The starting design is a nanobody against a bacterial protein containing a TrmB N-terminal domain.

Target: MNNDHAKPSMNQEIFKLGFGVETISVYLLCCGLTDQGAVISTKNLLGVWNGKPEALYEGIKILEERNILLKIISDLEDKSVYKLTDIKSWKP

Starting design: QVQLQESGGGLVQAGGSLRLSCAVSGITISTYTLYWYRQAPGKQRELVAIIGNGFPPIYADSAKGRFTISRDNTKNTVYLQMDNLKPEDTAVYYCNAFRGLTDYWGQGTQVTVSS

Backbone model:
Amino acid sequence: MNNDHAKPSMNQEIFKLGFGVETISVYLLCCGLTDQGAVISTKNLLGVWNGKPEALYEGIKILEERNILLKIISDLEDKSVYKLTDIKSWKP
Amino acid sequence: QVQLQESGGGLVQAGGSLRLSCAVSGITISTYTLYWYRQAPGKQRELVAIIGNGFPPIYADSAKGRFTISRDNTKNTVYLQMDNLKPEDTAVYYCNAFRGLTDYWGQGTQVTVSS
């Protein structure tokens, strides 16, 4: 049993930003990865994504533009790494 | 109370090696993503390496082939093995544990690589 005080990542404000279902799904997958101590990477997201890759990439881009995802490592291919951010940094 | 304590820094000649340790108390590192960052004087802090659950470690281009991140969950400690050190590696090195929206930072350890 984990007794530490890690803050859950999901914030219900995501549903108020006018995003489509695929972008919200990308956000929720990111929450799932980071809440388990897994790296949020394009590779890891592709491994769990069940839609078209283009929709995943577009969702990541939208979340990044709104400062919901912060890119940490940029690779020449589809192997970028991200962190989720606190609601205070989001662009409404 | 969560503490991350880096150690193992110091002065080393170019081409040498150092092993940094980050001892963690107050959380169980096995459920966190663990990072090493570094910050040289007058520069922004930059990522060096990442180790997370379920996937291989990830390295910044500057570290690939020379640095190795690892962890020992029984000792609740994360490591950075640094080989073939260069003067450009001179920086304060910080460990960071991140899960969800929660992160914890160490105080840093100085690494100085002389030419």

Numbering is sequential along each chain, not by an antibody scheme. All structures and outcomes here are computed, with no experimental measurements behind them.

The binder's CDR3 lies along the target's Asp4 to Ser9, Thr34, Asp35 and Lys83 to Asp86. CDR1 and CDR2 hydrogen-bond to the backbone around target Gly37, while binder Leu47 and Ile58 cover the hydrophobic target residues Ile72, Ile73 and Val81. This is the initial baseline.

Design 1 has tyrosine in place of Phe98, which rests against target Lys83, and serine in place of Gly100, whose backbone bonds to target Thr34. The calculation has no real preference. Tyr98 adds a hydrogen bond to the target's Leu84 backbone, Ser100 bonds to target Lys7 and Asp35, and binder Asp103 pairs with target Lys83. These extra contacts bring no clear gain, and the baseline stands.

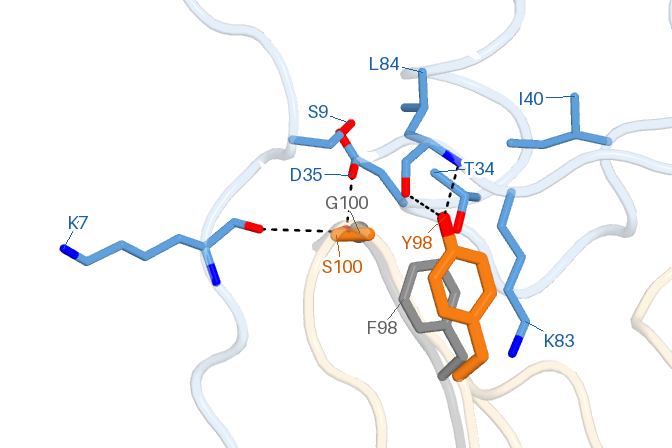
Tyr98 and Ser100 near target Lys7, Thr34, Asp35, Lys83 and Leu84, with old side chains gray, new ones orange and target residues blue. Only one of the repeated predictions is pictured each time, with dashes for its possible hydrogen bonds; the discussion ignores those that don't recur across predictions.

Design 2 puts serine in place of both Thr33 and Asn53, which bond to the target backbone at Gly37 and Gln36, and tyrosine in place of Phe98, beside target Lys83. It is favored by the calculation and becomes the baseline. Ser33 loses its bond, but Ser53 keeps a backbone link to target Gly37. Tyr98 reaches target Thr34 and Leu84, and the binder's Asp103 salt bridge reappears. Smaller side chains may suit this close approach to the target's backbone, though no edit is isolated.

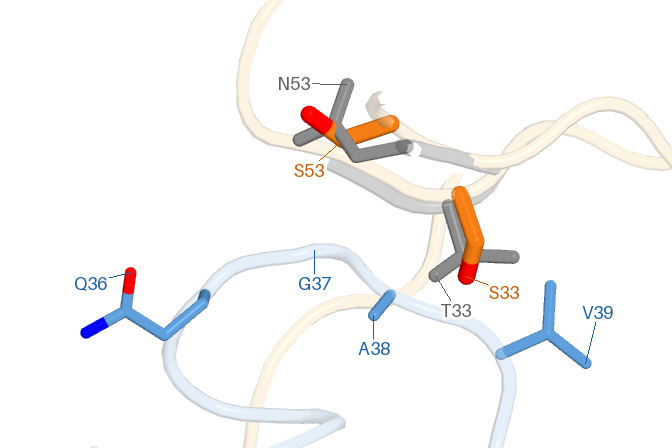
Ser33 and Ser53 beside target Gln36 to Val39.

Design 3 has asparagine in place of Ser33 and histidine in place of Gly52, both skimming target Gly37 and Val39, plus glutamate in place of Asp103, the partner of target Lys83. The calculation strongly disfavors it and finds no reliable binding arrangement. Crowding near target Gly37 is a plausible cause.

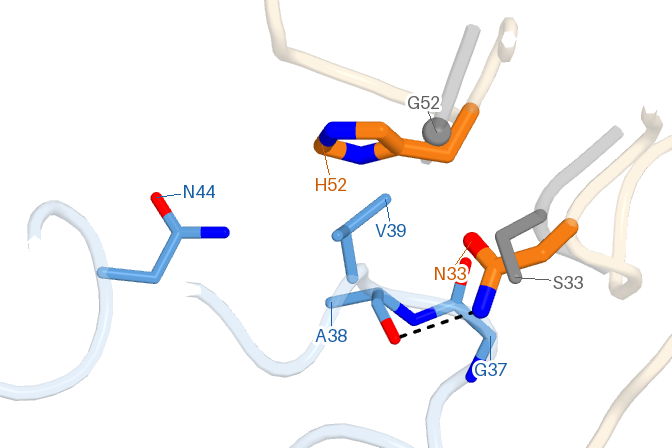
Asn33 and His52 with target Gly37, Ala38, Val39 and Asn44.

Design 4 uses valine in place of Tyr35, which leans on target Lys83, and leucine in place of Gly54, which has no lasting contact. This pair is favored and carried forward. Leu54 covers target Ala38, and binder Thr31 and Ser33 bond to the target's Gly37 backbone. Val35 makes no stable contact, and binder Asn96 lets go of target Lys83. The new hydrophobic contact and backbone bonds probably outweigh these losses.

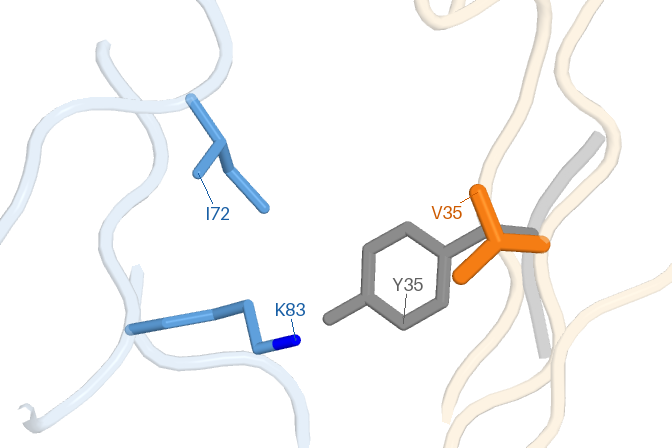
Valine in place of Tyr35, near target Ile72 and Lys83.

Design 5 brings histidine in place of Thr28, which grazes target Asn2 and Asp4, arginine in place of Thr31, backbone-bonded to target Gly37, and phenylalanine in place of Arg99, salt-bridged to target Asp4. It is heavily disfavored. Phe99 touches target Ala6 and Asp35 but offers no charge, His28 and Arg31 make only glancing contact, and backbone bonds to target Gly37 disappear. Either polar loss could be responsible.

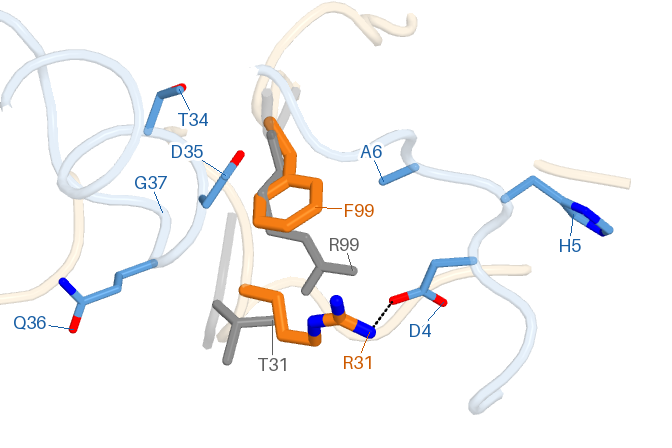
Arg31 and Phe99 near target Asp4, Ala6, Asp35 and Gly37.

Design 6 has alanine in place of Thr31 and histidine in place of Ser33, both bonded to target Gly37, and glutamine in place of Phe55, which sits against target Asn44. The calculation strongly disfavors the combination. No dependable complex emerges, so crowding by His33 and loss of the Phe55 ring remain guesses.

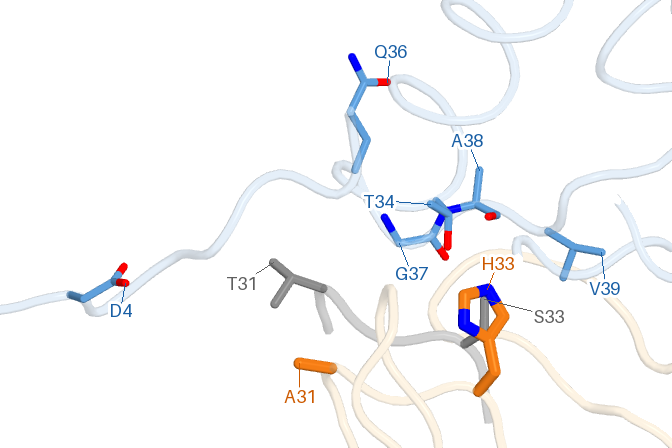
Ala31 and His33 around target Gln36 to Val39.

Design 7 puts valine in place of Thr31, tyrosine in place of Ile50 and isoleucine in place of Phe55; the old residues touch target Gly37, Val39 and Asn44, respectively. It is disfavored by a wide margin. Tyr50 spreads over target Val39, Ile72 and Val81, and Ile55 meets target Val39, but binder positions 31, 33 and 53 all lose bonds to target Gly37. More hydrophobic contact apparently cannot make up for them.

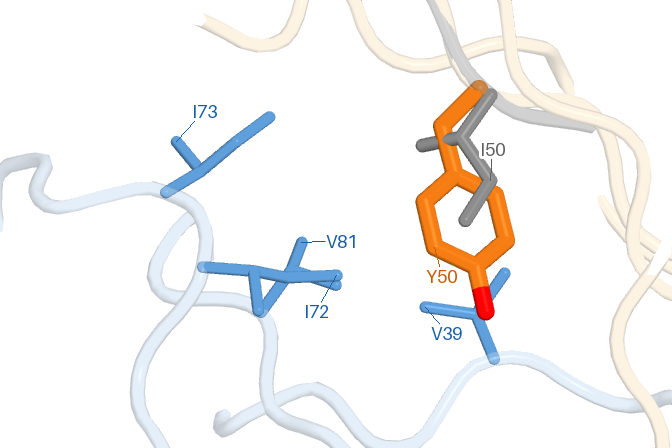
Tyr50 with target Val39, Ile72, Ile73 and Val81.

Design 8 has glutamine in place of both Gly26, which brushes target Asn2 and Asn3, and Ser33, bonded to target Gly37, plus aspartate in place of Ile51, at the edge of target Val39. The calculation disfavors it. Gln33 lies against target Val39, Asp51 finds no steady partner, and binder positions 31, 33 and 53 again lose bonds to target Gly37. The longer Gln33 may hold the loops away.

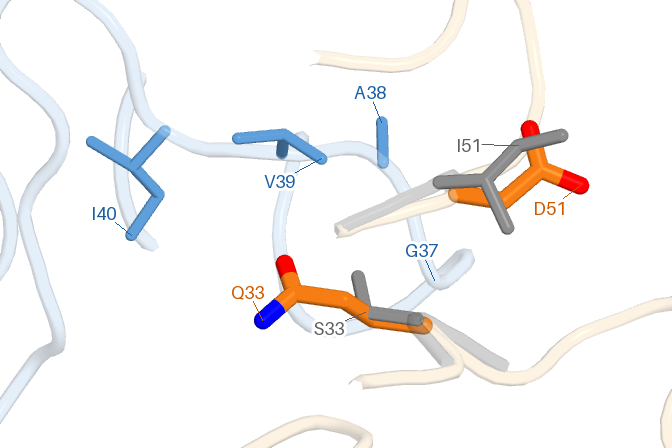
Gln33 and Asp51 near target Gly37 to Ile40.

Design 9 combines asparagine in place of Ser33 and methionine in place of Gly52, both next to target Gly37, with tyrosine in place of Arg99, the partner of target Asp4. It is strongly disfavored, and its placement is uncertain. Added bulk and lost charge are both possible causes.

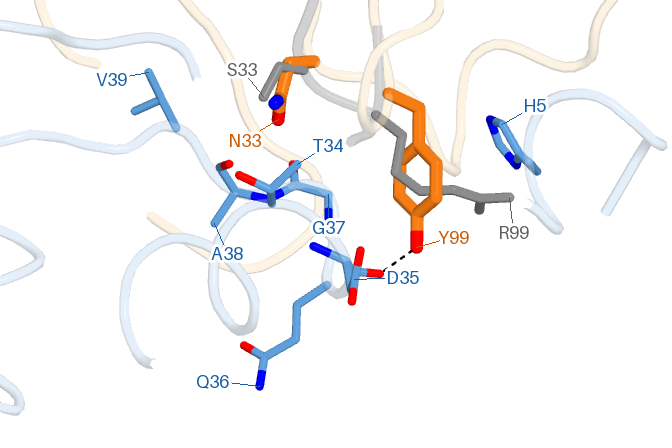
Asn33 and Tyr99 with target His5 and Thr34 to Val39.

Design 10 has phenylalanine in place of Leu54, which covers target Ala38, and serine in place of Gly100, bonded to target Thr34. The calculation favors the baseline over it. Phe54 still covers target Ala38, and Ser100 keeps the backbone bonds while adding bonds to target Lys7 and Asp35. The contacts do not explain the decline.

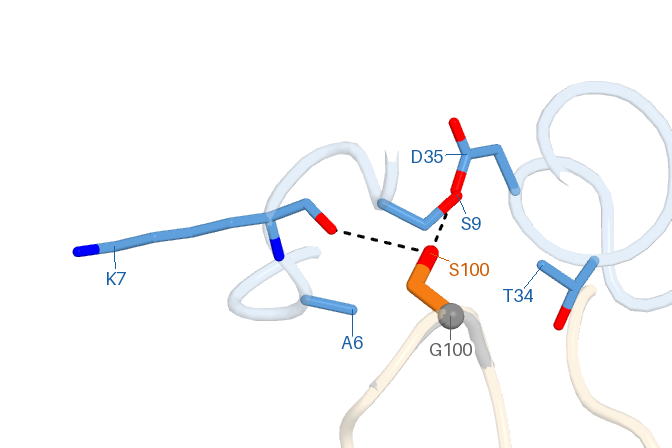
Ser100 among target Ala6, Lys7, Ser9, Thr34 and Asp35.

Design 11 puts serine in place of Tyr32, hydrogen-bonded to target Asp4, tyrosine in place of Val35, which has no regular contact, and serine in place of Gly100, bonded to target Thr34. It is favored and becomes the baseline. The binder shifts: Tyr35 and Asn96 regain target Lys83, and Ser100 trades target Thr34 for the Lys7 backbone. Ser32 only grazes target Gly37, to which binder Thr31 and Ser33 no longer bond. The gain may come from the new seating as a whole, which would explain why Ser100 accompanies such different outcomes.

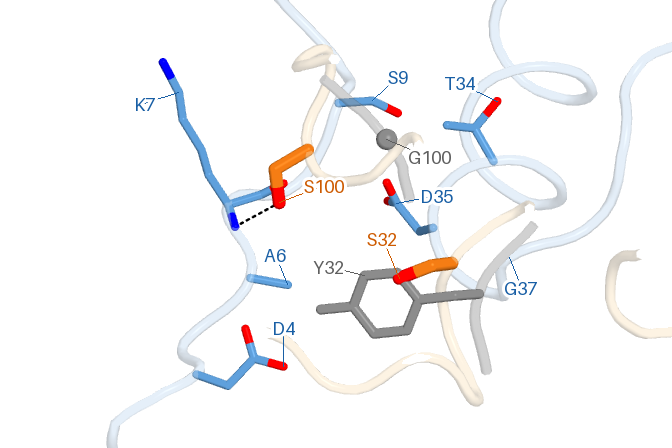
Ser32 and Ser100 near target Asp4, Lys7, Thr34 and Gly37.

Design 12 has aspartate in place of Tyr35, arginine in place of Leu54 and phenylalanine in place of Tyr98. The tyrosines flank target Lys83, with Tyr98 also bonding to target Leu84, and the leucine covers target Ala38. The calculation strongly disfavors this set and cannot dock it convincingly. Charges at formerly nonpolar contacts may be costly.

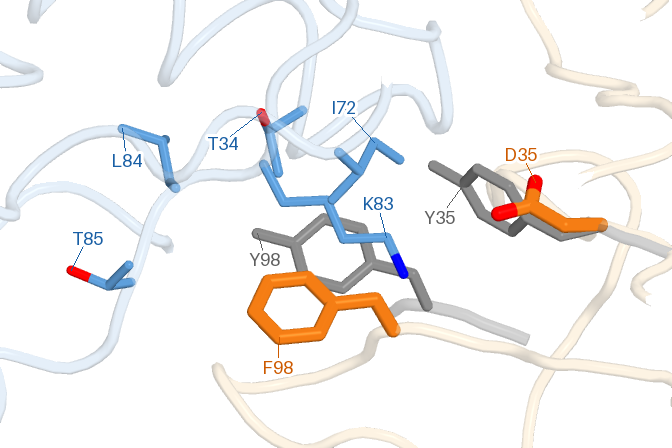
Asp35 and Phe98 of the binder, overlaid on the baseline's pose near target Thr34, Lys83 and Leu84.

Design 13 uses leucine in place of Thr31, now loosely against target Thr34 to Gly37, and serine in place of Asn96, hydrogen-bonded to target Lys83. It is neither favored nor disfavored, so the baseline stays. Leu31 remains peripheral and Ser96 loses the bond, suggesting that neither original side chain is essential in this seating.

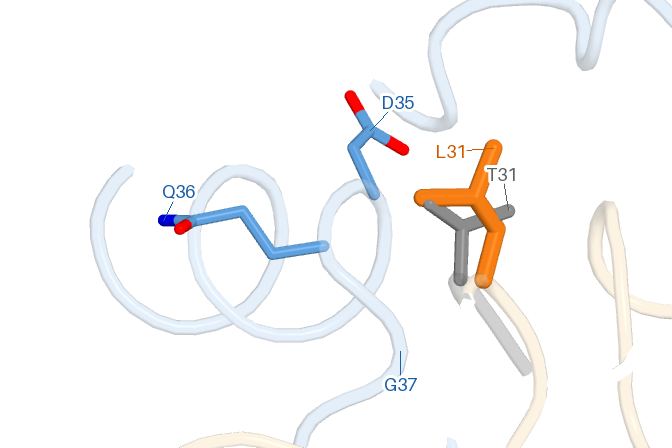
Leu31 beside target Asp35, Gln36 and Gly37.

Design 14 has tryptophan in place of Gly26 and serine in place of Arg99, which respectively brush and salt-bridge target Asp4, plus arginine in place of Ser100, bonded to target Lys7. It is heavily disfavored, with no trustworthy pose. An arginine one position along seems not to substitute for Arg99, though the added bulk could also be to blame.

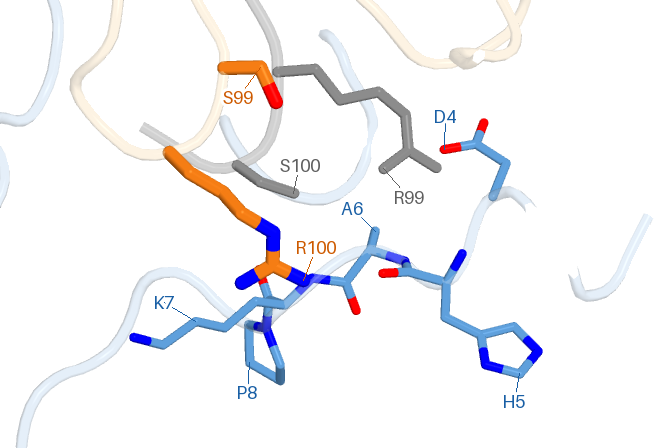
Ser99 and Arg100 overlaid on the baseline's pose, along target Asp4 to Pro8.

Design 15 puts threonine in place of Ser33, alanine in place of Ile58 and serine in place of Tyr98. The first two lightly touch target Val39, while Tyr98 engages target Thr34, Lys83 and Leu84. The calculation disfavors it. Thr33 bonds to target Gly37 and Ala58 stays marginal, but Ser98 hardly reaches target Lys83, which binder Tyr35 and Asn96 also release. The Tyr98 ring may organize this cluster.

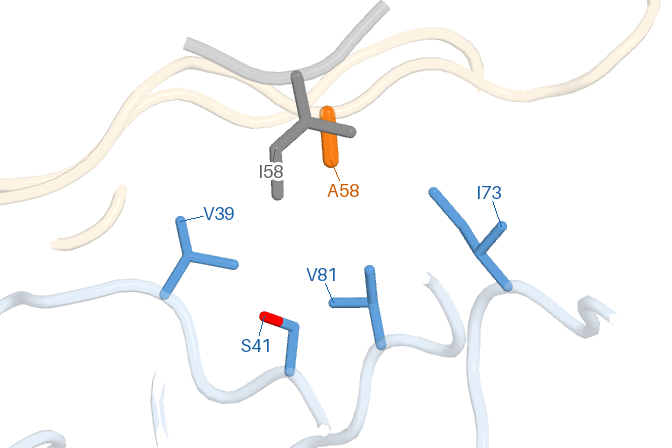
Ala58 near target Val39, Ser41, Ile73 and Val81.

Design 16 has alanine in place of Gly26, close to target Asp4, phenylalanine in place of Tyr35, against target Lys83, and leucine in place of Arg99, paired with target Asp4. It is strongly disfavored. Ala26 makes no lasting contact, Phe35 keeps target Lys83, and Leu99 touches target Asn3 and Ala6. The missing salt bridge is the likeliest cause.

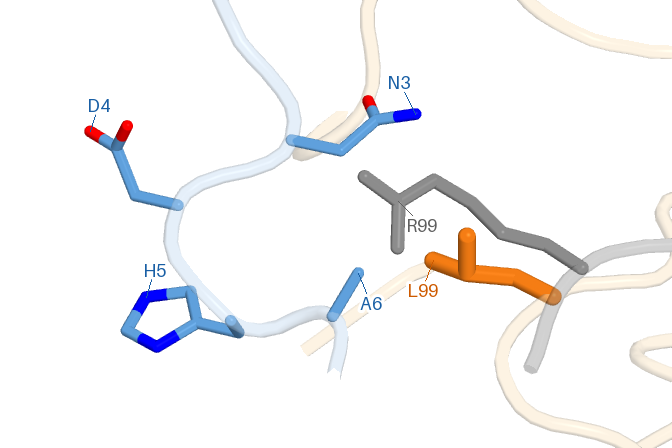
Leu99 beside target Asn3 to Ala6.

The best overall is design 11, which the calculation strongly favors over the start and models with a confident interface. It carries Ser32, Ser33, Ser53, Leu54, Tyr98 and Ser100, with Tyr35 restored.

Final design: QVQLQESGGGLVQAGGSLRLSCAVSGITISTSSLYWYRQAPGKQRELVAIIGSLFPPIYADSAKGRFTISRDNTKNTVYLQMDNLKPEDTAVYYCNAYRSLTDYWGQGTQVTVSS

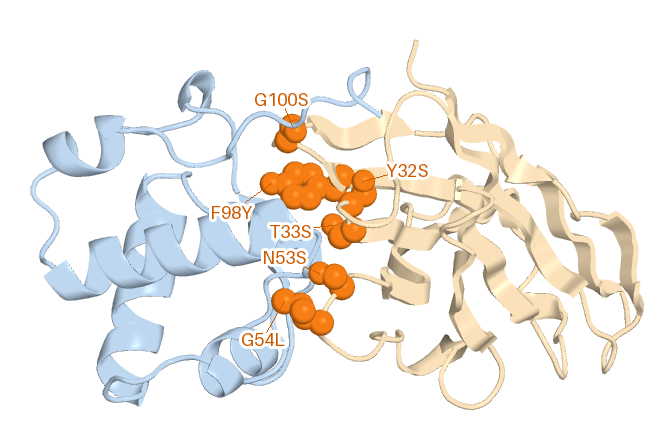
The final complex, with the target pale blue, the binder pale orange and side chains that differ from the start as orange spheres.

Against this target, the predictions favor arginine at binder position 99, opposite target Asp4. Every design replacing it is strongly disfavored, although always with other edits. Around target Lys83, they favor Tyr98, whose hydroxyl can reach the target's Leu84 backbone, supported by Asp103 and, in the final seating, Tyr35. Near target Gly37 they favor small residues: serine at binder positions 33 and 53, and glycine at 52. Binder Ile50, Leu54 and Phe55 supply hydrophobic cover around target Ala38 and Val39, while Ser100 and Leu101 follow target Lys7 to Ser9.

The predictions argue against anything larger than threonine at 33, bulk at 52, an uncharged residue at 99, and new charges at 35 or 54. Most of these lessons rest on combined edits, and added contacts alone do not reliably improve predicted binding.